Student: The target is a bacterial nuclear transport factor 2 family protein: MTQAEGTQPLDELIEAVHWYFDALYEGDAELFAKVMHPRVRLFSATDEPMVELDLPTYMDIVRNRPSPASRNDPRHDRVLSIEVATPTTAHVRVQDAVLPKMFTDDLTFLRVDGQWKIVSKVWHYVLAEPGAPKV

The starting binder is a nanobody, numbered sequentially: QVQLQESGGGLVQAGGSLRLSCAASGRTENIIIMGWFRQAPGKEREFVAAILWNGNGTNYADSVKGRFTISRDNAKNTVYLQMNSLKPEDTAVYYCAALLRFRSRRFSRYWGQGTQVTVSS

Tutor: Every structure here, and every gain, loss or tie in binding, is a computed estimate rather than a measurement.

Student: The first step is p.Ile33Leu+p.Arg101Tyr. Binder Ile33 rests on target Leu10 and Ile14, while binder Arg101 lies against target His18 and forms a salt bridge with Asp22. Is the variant predicted to bind worse?

Tutor: Yes, far worse, so the starting design remains the template. No reliable pose emerges, and neither substitution can be blamed individually.

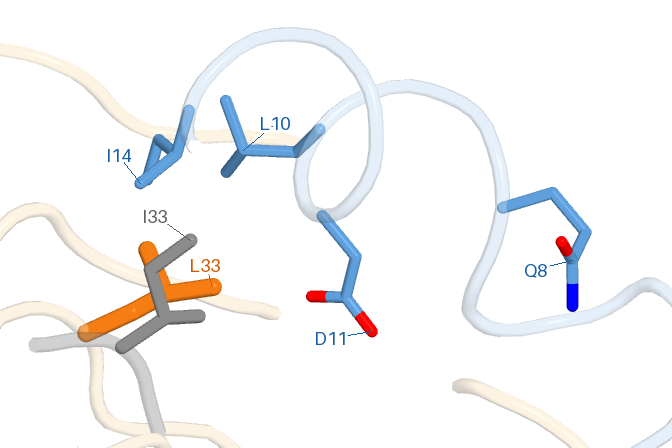
Substitution p.Ile33Leu near target Leu10 and Ile14, with the old side chain gray, the new one orange and target residues blue. Here and below, any dashes link polar atoms that lie close in one sampled model; the description keeps to bonds found in a majority of the models.

Student: In p.Gly55Asp+p.Leu99Glu, binder Gly55 grazes target Val79 and Leu80, and binder Leu99 leans on target Asp11. What happens to predicted affinity?

Tutor: It falls sharply, and the model cannot place the binder with confidence. Glu99 might be repelled by Asp11, or Asp55 might lack room.

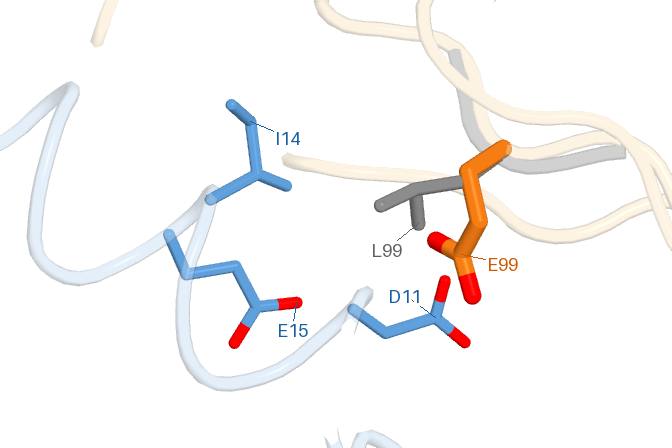
Substitution p.Leu99Glu, overlaid on the template pose, near target Asp11, Ile14 and Glu15.

Student: Take p.Leu52Pro+p.Phe107Asp. Binder Leu52 sits against target Ile14, Val79 and Ile82, and binder Phe107 against target Glu15 and His18. Does modelled binding drop?

Tutor: Yes, steeply, with no dependable pose. Proline may distort CDR2, and aspartate would bring negative charge toward Glu15.

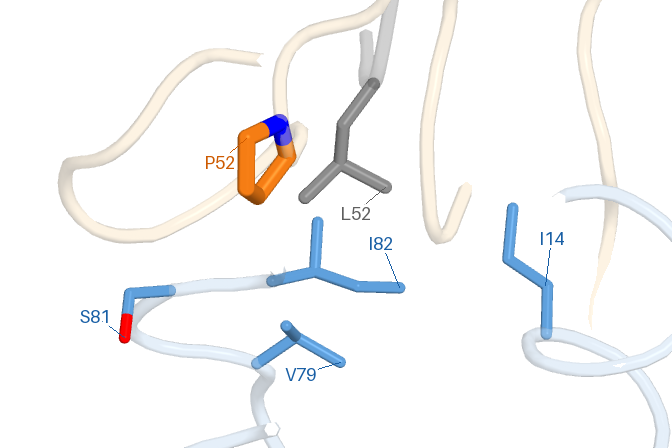
Substitution p.Leu52Pro near target Ile14, Val79 and Ile82.

Student: With p.Phe107Thr+p.Arg109His, the binder changes that phenylalanine and the arginine paired with target Asp11. Is predicted binding worse than the template's?

Tutor: Yes, worse. Thr107 hydrogen-bonds to target Glu15, and His109 touches target Thr7 and hydrogen-bonds to Asp11. These bonds probably fail to repay the lost salt bridge and nonpolar surface.

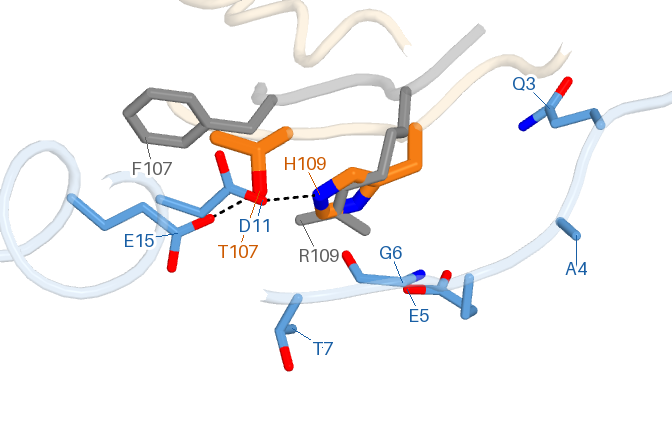
Substitutions p.Phe107Thr+p.Arg109His near target Thr7, Asp11 and Glu15.

Student: Binder Asn56 makes backbone hydrogen bonds with target Leu80 and Ile82 and touches Ser81. How does p.Asn56Glu affect computed affinity?

Tutor: There is no discernible effect, and the template stays. Glu56 keeps all those contacts, probably because backbone pairing depends little on the side chain.

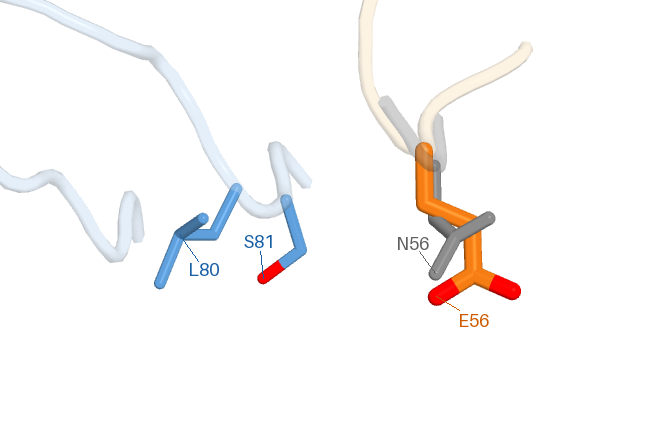
Substitution p.Asn56Glu beside target Leu80 and Ser81.

Student: Next is p.Gly57Leu+p.Phe107Asp. Binder Gly57 brushes target Leu10 and Ile82, and Phe107 covers target Glu15 and His18. Does predicted binding drop?

Tutor: Yes, heavily, leaving no trustworthy pose. Both variants with Asp107 fare this way, which suggests repulsion from Glu15, though Leu57 could also crowd the interface.

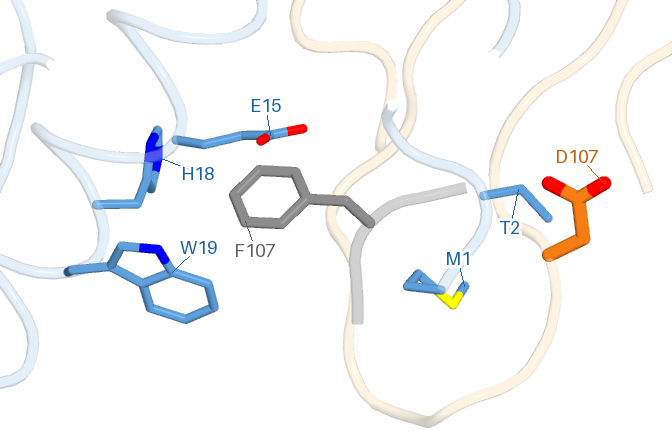
Substitution p.Phe107Asp, overlaid on the template pose, near target Glu15, His18 and Trp19.

Student: In p.Asn54Glu+p.Phe107Ile, the same phenylalanine changes along with binder Asn54, which just reaches target Val79. Is this predicted to be worse?

Tutor: No, it's better, and it becomes the template. Ile107 rests on Glu15, Glu54 still only skims Val79, and binder Arg109 gains a hydrogen bond to the backbone of target Gly6. A compact nonpolar residue may suit position 107, but either substitution could be responsible.

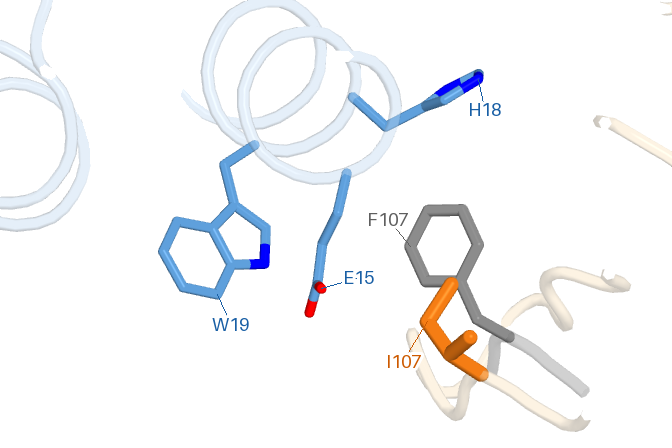
Substitution p.Phe107Ile near target Glu15, His18 and Trp19.

Student: Binder Arg105 lies against target Asp22 in a salt bridge. What does p.Arg105Glu do to modelled affinity?

Tutor: It decreases. Glu105 holds no lasting contact with the target, plausibly because Asp22 and nearby Glu26 share its charge.

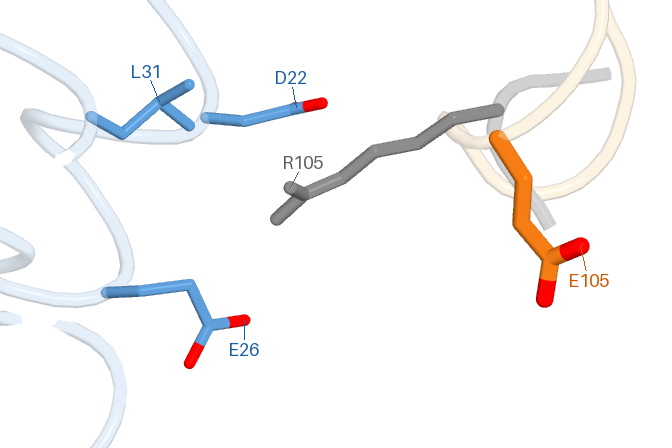
Substitution p.Arg105Glu near target Asp22, Glu26 and Leu31.

Student: And with p.Arg105Gln, replacing that same partner of Asp22, does predicted binding drop?

Tutor: Yes, it drops, so Arg105 stays. Gln105 touches and hydrogen-bonds to Asp22, but in this template a neutral bond seems a poor exchange for the charge pair.

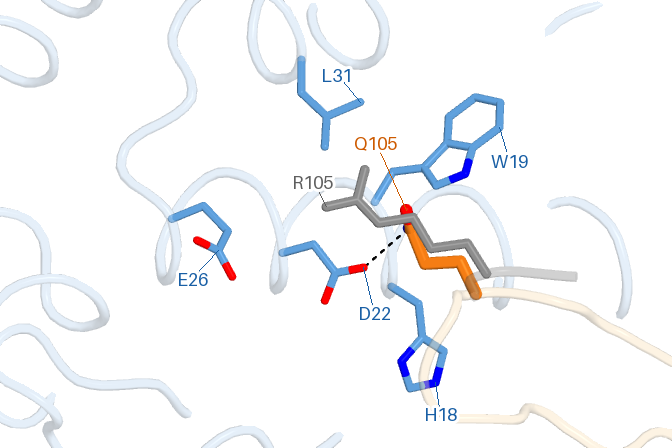
Substitution p.Arg105Gln near target Trp19, Asp22 and Glu26.

Student: Binder Leu52 now nestles against target Leu10, Ile14 and Ile82. Is p.Leu52Tyr expected to bind worse?

Tutor: Yes, much worse, with no convincing pose. A large ring with a hydroxyl probably fits this hydrophobic patch badly.

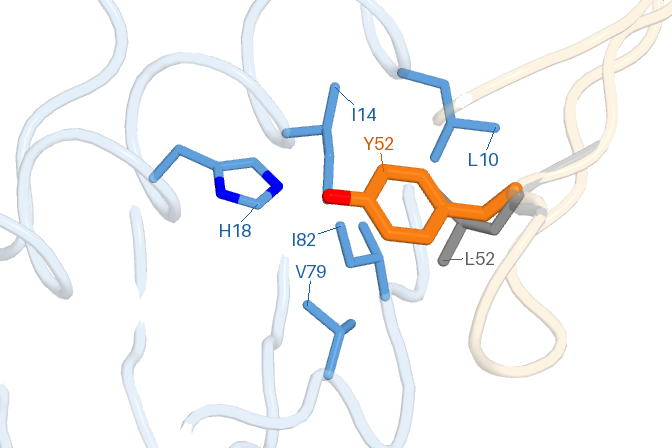
Substitution p.Leu52Tyr, overlaid on the template pose, near target Leu10, Ile14 and Ile82.

Student: Then p.Leu52Phe+p.Ile107Thr changes that leucine and the binder's isoleucine on target Glu15. How does computed affinity respond?

Tutor: It decreases greatly. Phe52 meets target Ile14, His18, Val79 and Ile82, but the binder shifts and loses its backbone bond to target Leu80, while Thr107 hardly reaches Glu15. As with tyrosine, the ring may be too bulky, although Thr107 could contribute.

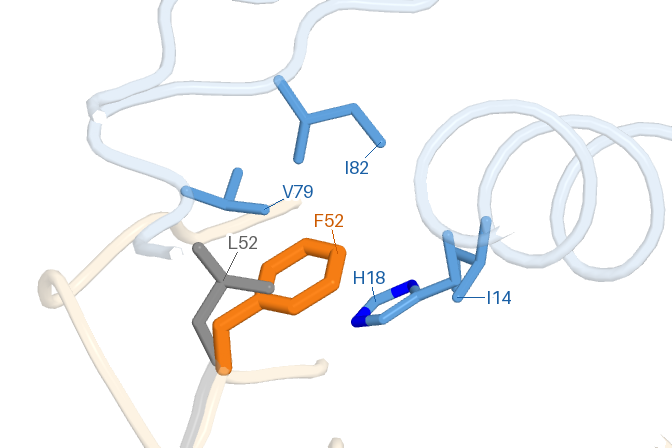
Substitution p.Leu52Phe, with the template overlaid on the new pose, near target Ile14, His18, Val79 and Ile82.

Student: In p.Glu54Thr+p.Asn56Glu, binder Glu54 skims target Val79, and Asn56 pairs with the backbone of target Leu80 and Ile82. Does predicted binding drop?

Tutor: Yes, a long way. Thr54 still skims Val79 and Glu56 keeps the backbone bonds, so the contacts explain little. Glu56 alone is neutral in the earlier template, which casts suspicion on losing Glu54, or on the combination.

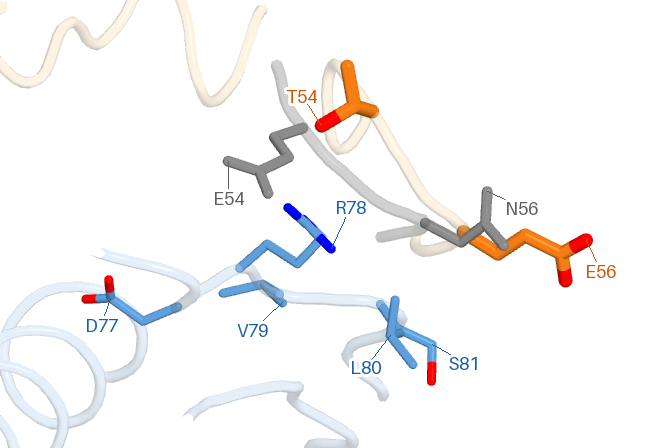
Substitutions p.Glu54Thr+p.Asn56Glu along target Arg78, Val79, Leu80 and Ser81.

Student: With p.Arg101Tyr+p.Arg105Gln, both binder arginines that pair with target Asp22 change, and Arg101 also touches target His18. Is the prediction worse than the template's?

Tutor: No, it's better, and this is the new template. Tyr101 lies against target His18, Trp19 and Asp22, Gln105 reaches target Trp19 and Leu31, and both hydrogen-bond to Asp22. Since Gln105 alone is unfavorable, the gain seems to need Tyr101, whose ring may replace charge pairing with broader packing. That also makes Leu33 the likelier problem in the first step, though the background differs.

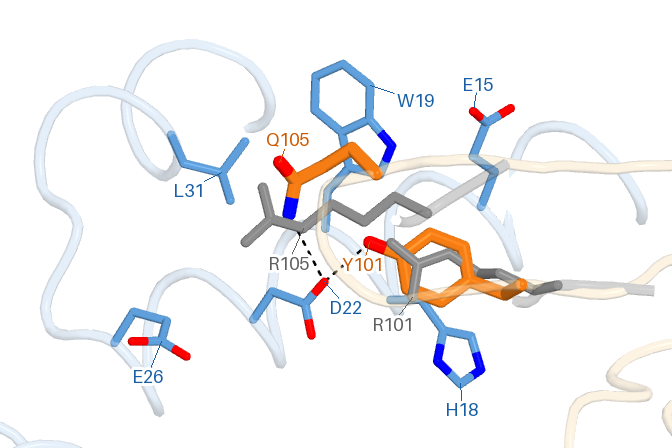
Substitutions p.Arg101Tyr+p.Arg105Gln near target His18, Trp19, Asp22 and Leu31.

Student: Binder Ser104 makes only glancing contact with target Asp22. What is the predicted effect of p.Ser104Arg?

Tutor: Affinity decreases sharply. Arg104 bonds to Asp22 through its backbone and forms a salt bridge with target Asp28, yet binder Asn59 loses its hydrogen bond to target Gln8. Perhaps the new pairing disturbs the fit elsewhere.

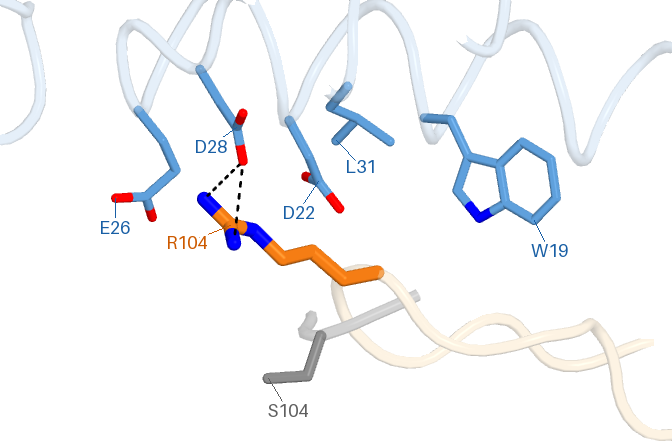
Substitution p.Ser104Arg near target Asp22, Glu26 and Asp28.

Student: Consider p.Ile33Thr+p.Asn56Lys. Binder Ile33 contacts target Leu10, Asp11 and Ile14, and Asn56 pairs with target Leu80 and Ile82. Does modelled binding drop?

Tutor: Yes, severely. Lys56 preserves the backbone bonds, but Thr33 scarcely reaches Ile14, and binder Leu52 loses Leu10 and Ile14. The polar threonine probably loosens this hydrophobic cluster, though lysine may share the blame.

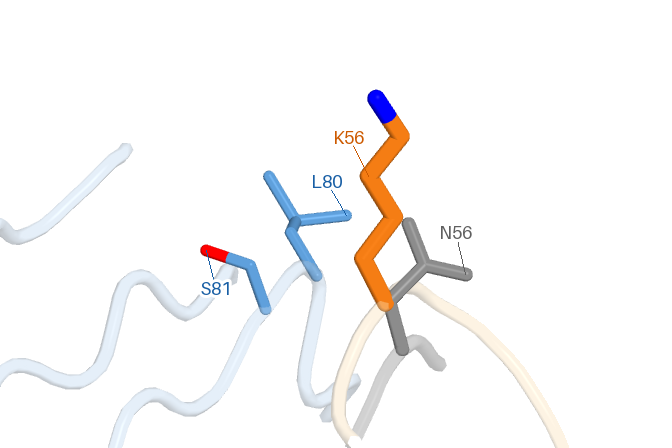
Substitution p.Asn56Lys beside target Leu80 and Ser81.

Student: Binder Ile32 rests on target Ile14 and His18. Is p.Ile32Val predicted to bind worse?

Tutor: No, it's better, and Val32 joins the template. It keeps both contacts with one carbon fewer, while binder Ile33 loses touch with target Asp11. The contacts offer no clear reason for the gain.

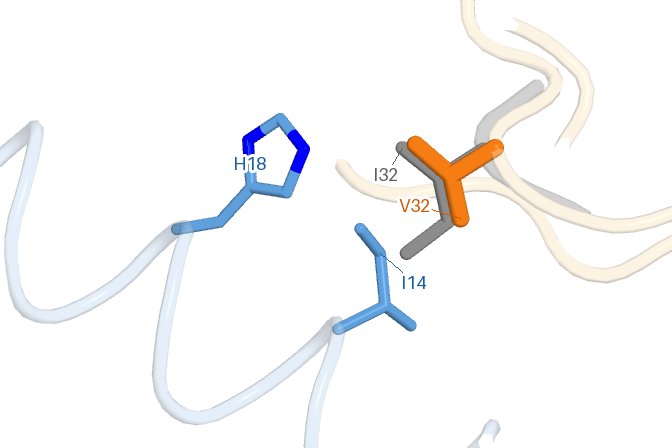
Substitution p.Ile32Val near target Ile14 and His18.

Student: Binder Gly55 lightly touches target Val79 and Leu80. How does p.Gly55Thr affect computed affinity?

Tutor: It falls steeply. Thr55 meets target Arg78 and Leu80 and hydrogen-bonds to the Val79 backbone, but the binder moves, pulling its Val32 off target Ile14 and its Ile33 off Leu10. This turn may need glycine's smallness or flexibility, which would also fit the Asp55 result.

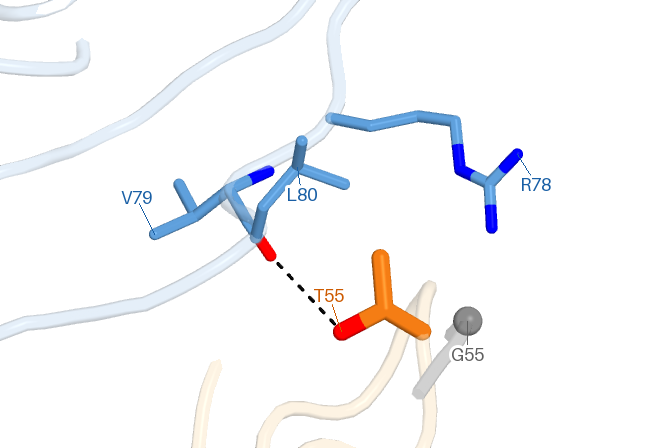
Substitution p.Gly55Thr, with the template overlaid on the new pose, near target Arg78, Val79 and Leu80.

Student: Which design comes out best overall?

Tutor: The one carrying p.Ile32Val+p.Asn54Glu+p.Arg101Tyr+p.Arg105Gln+p.Phe107Ile, which has a confidently modelled interface and is predicted to bind far better than the start: QVQLQESGGGLVQAGGSLRLSCAASGRTENIVIMGWFRQAPGKEREFVAAILWEGNGTNYADSVKGRFTISRDNAKNTVYLQMNSLKPEDTAVYYCAALLYFRSQRISRYWGQGTQVTVSS

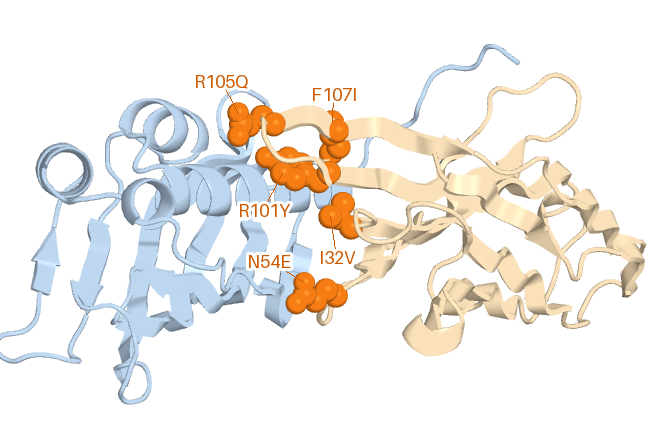
The final complex, with the target pale blue, the binder pale orange and the side chains that differ from the start as orange spheres.

Student: So what does this target want from a binder?

Tutor: The predictions favor aliphatic side chains on target Leu10, Ile14 and Ile82, supplied by binder Val32, Ile33 and Leu52. Beside them, binder position 56 pairs with the target strand through its backbone, and Glu54 forms a salt bridge with target Arg78 in the final model.

Along the target helix, they favor binder Leu99 and Arg109 at Asp11, nonpolar Ile107 at Glu15, and Tyr101 together with Gln105 around Trp19 and Asp22. Binder Asn59 adds a hydrogen bond to target Gln8.

They disfavor rings at binder position 52, replacing Gly55, arginine at 104 and acids facing the acidic helix. With less certainty, they also disfavor changing Ile33 or putting threonine at 107. New contacts seem to help little when they displace existing ones.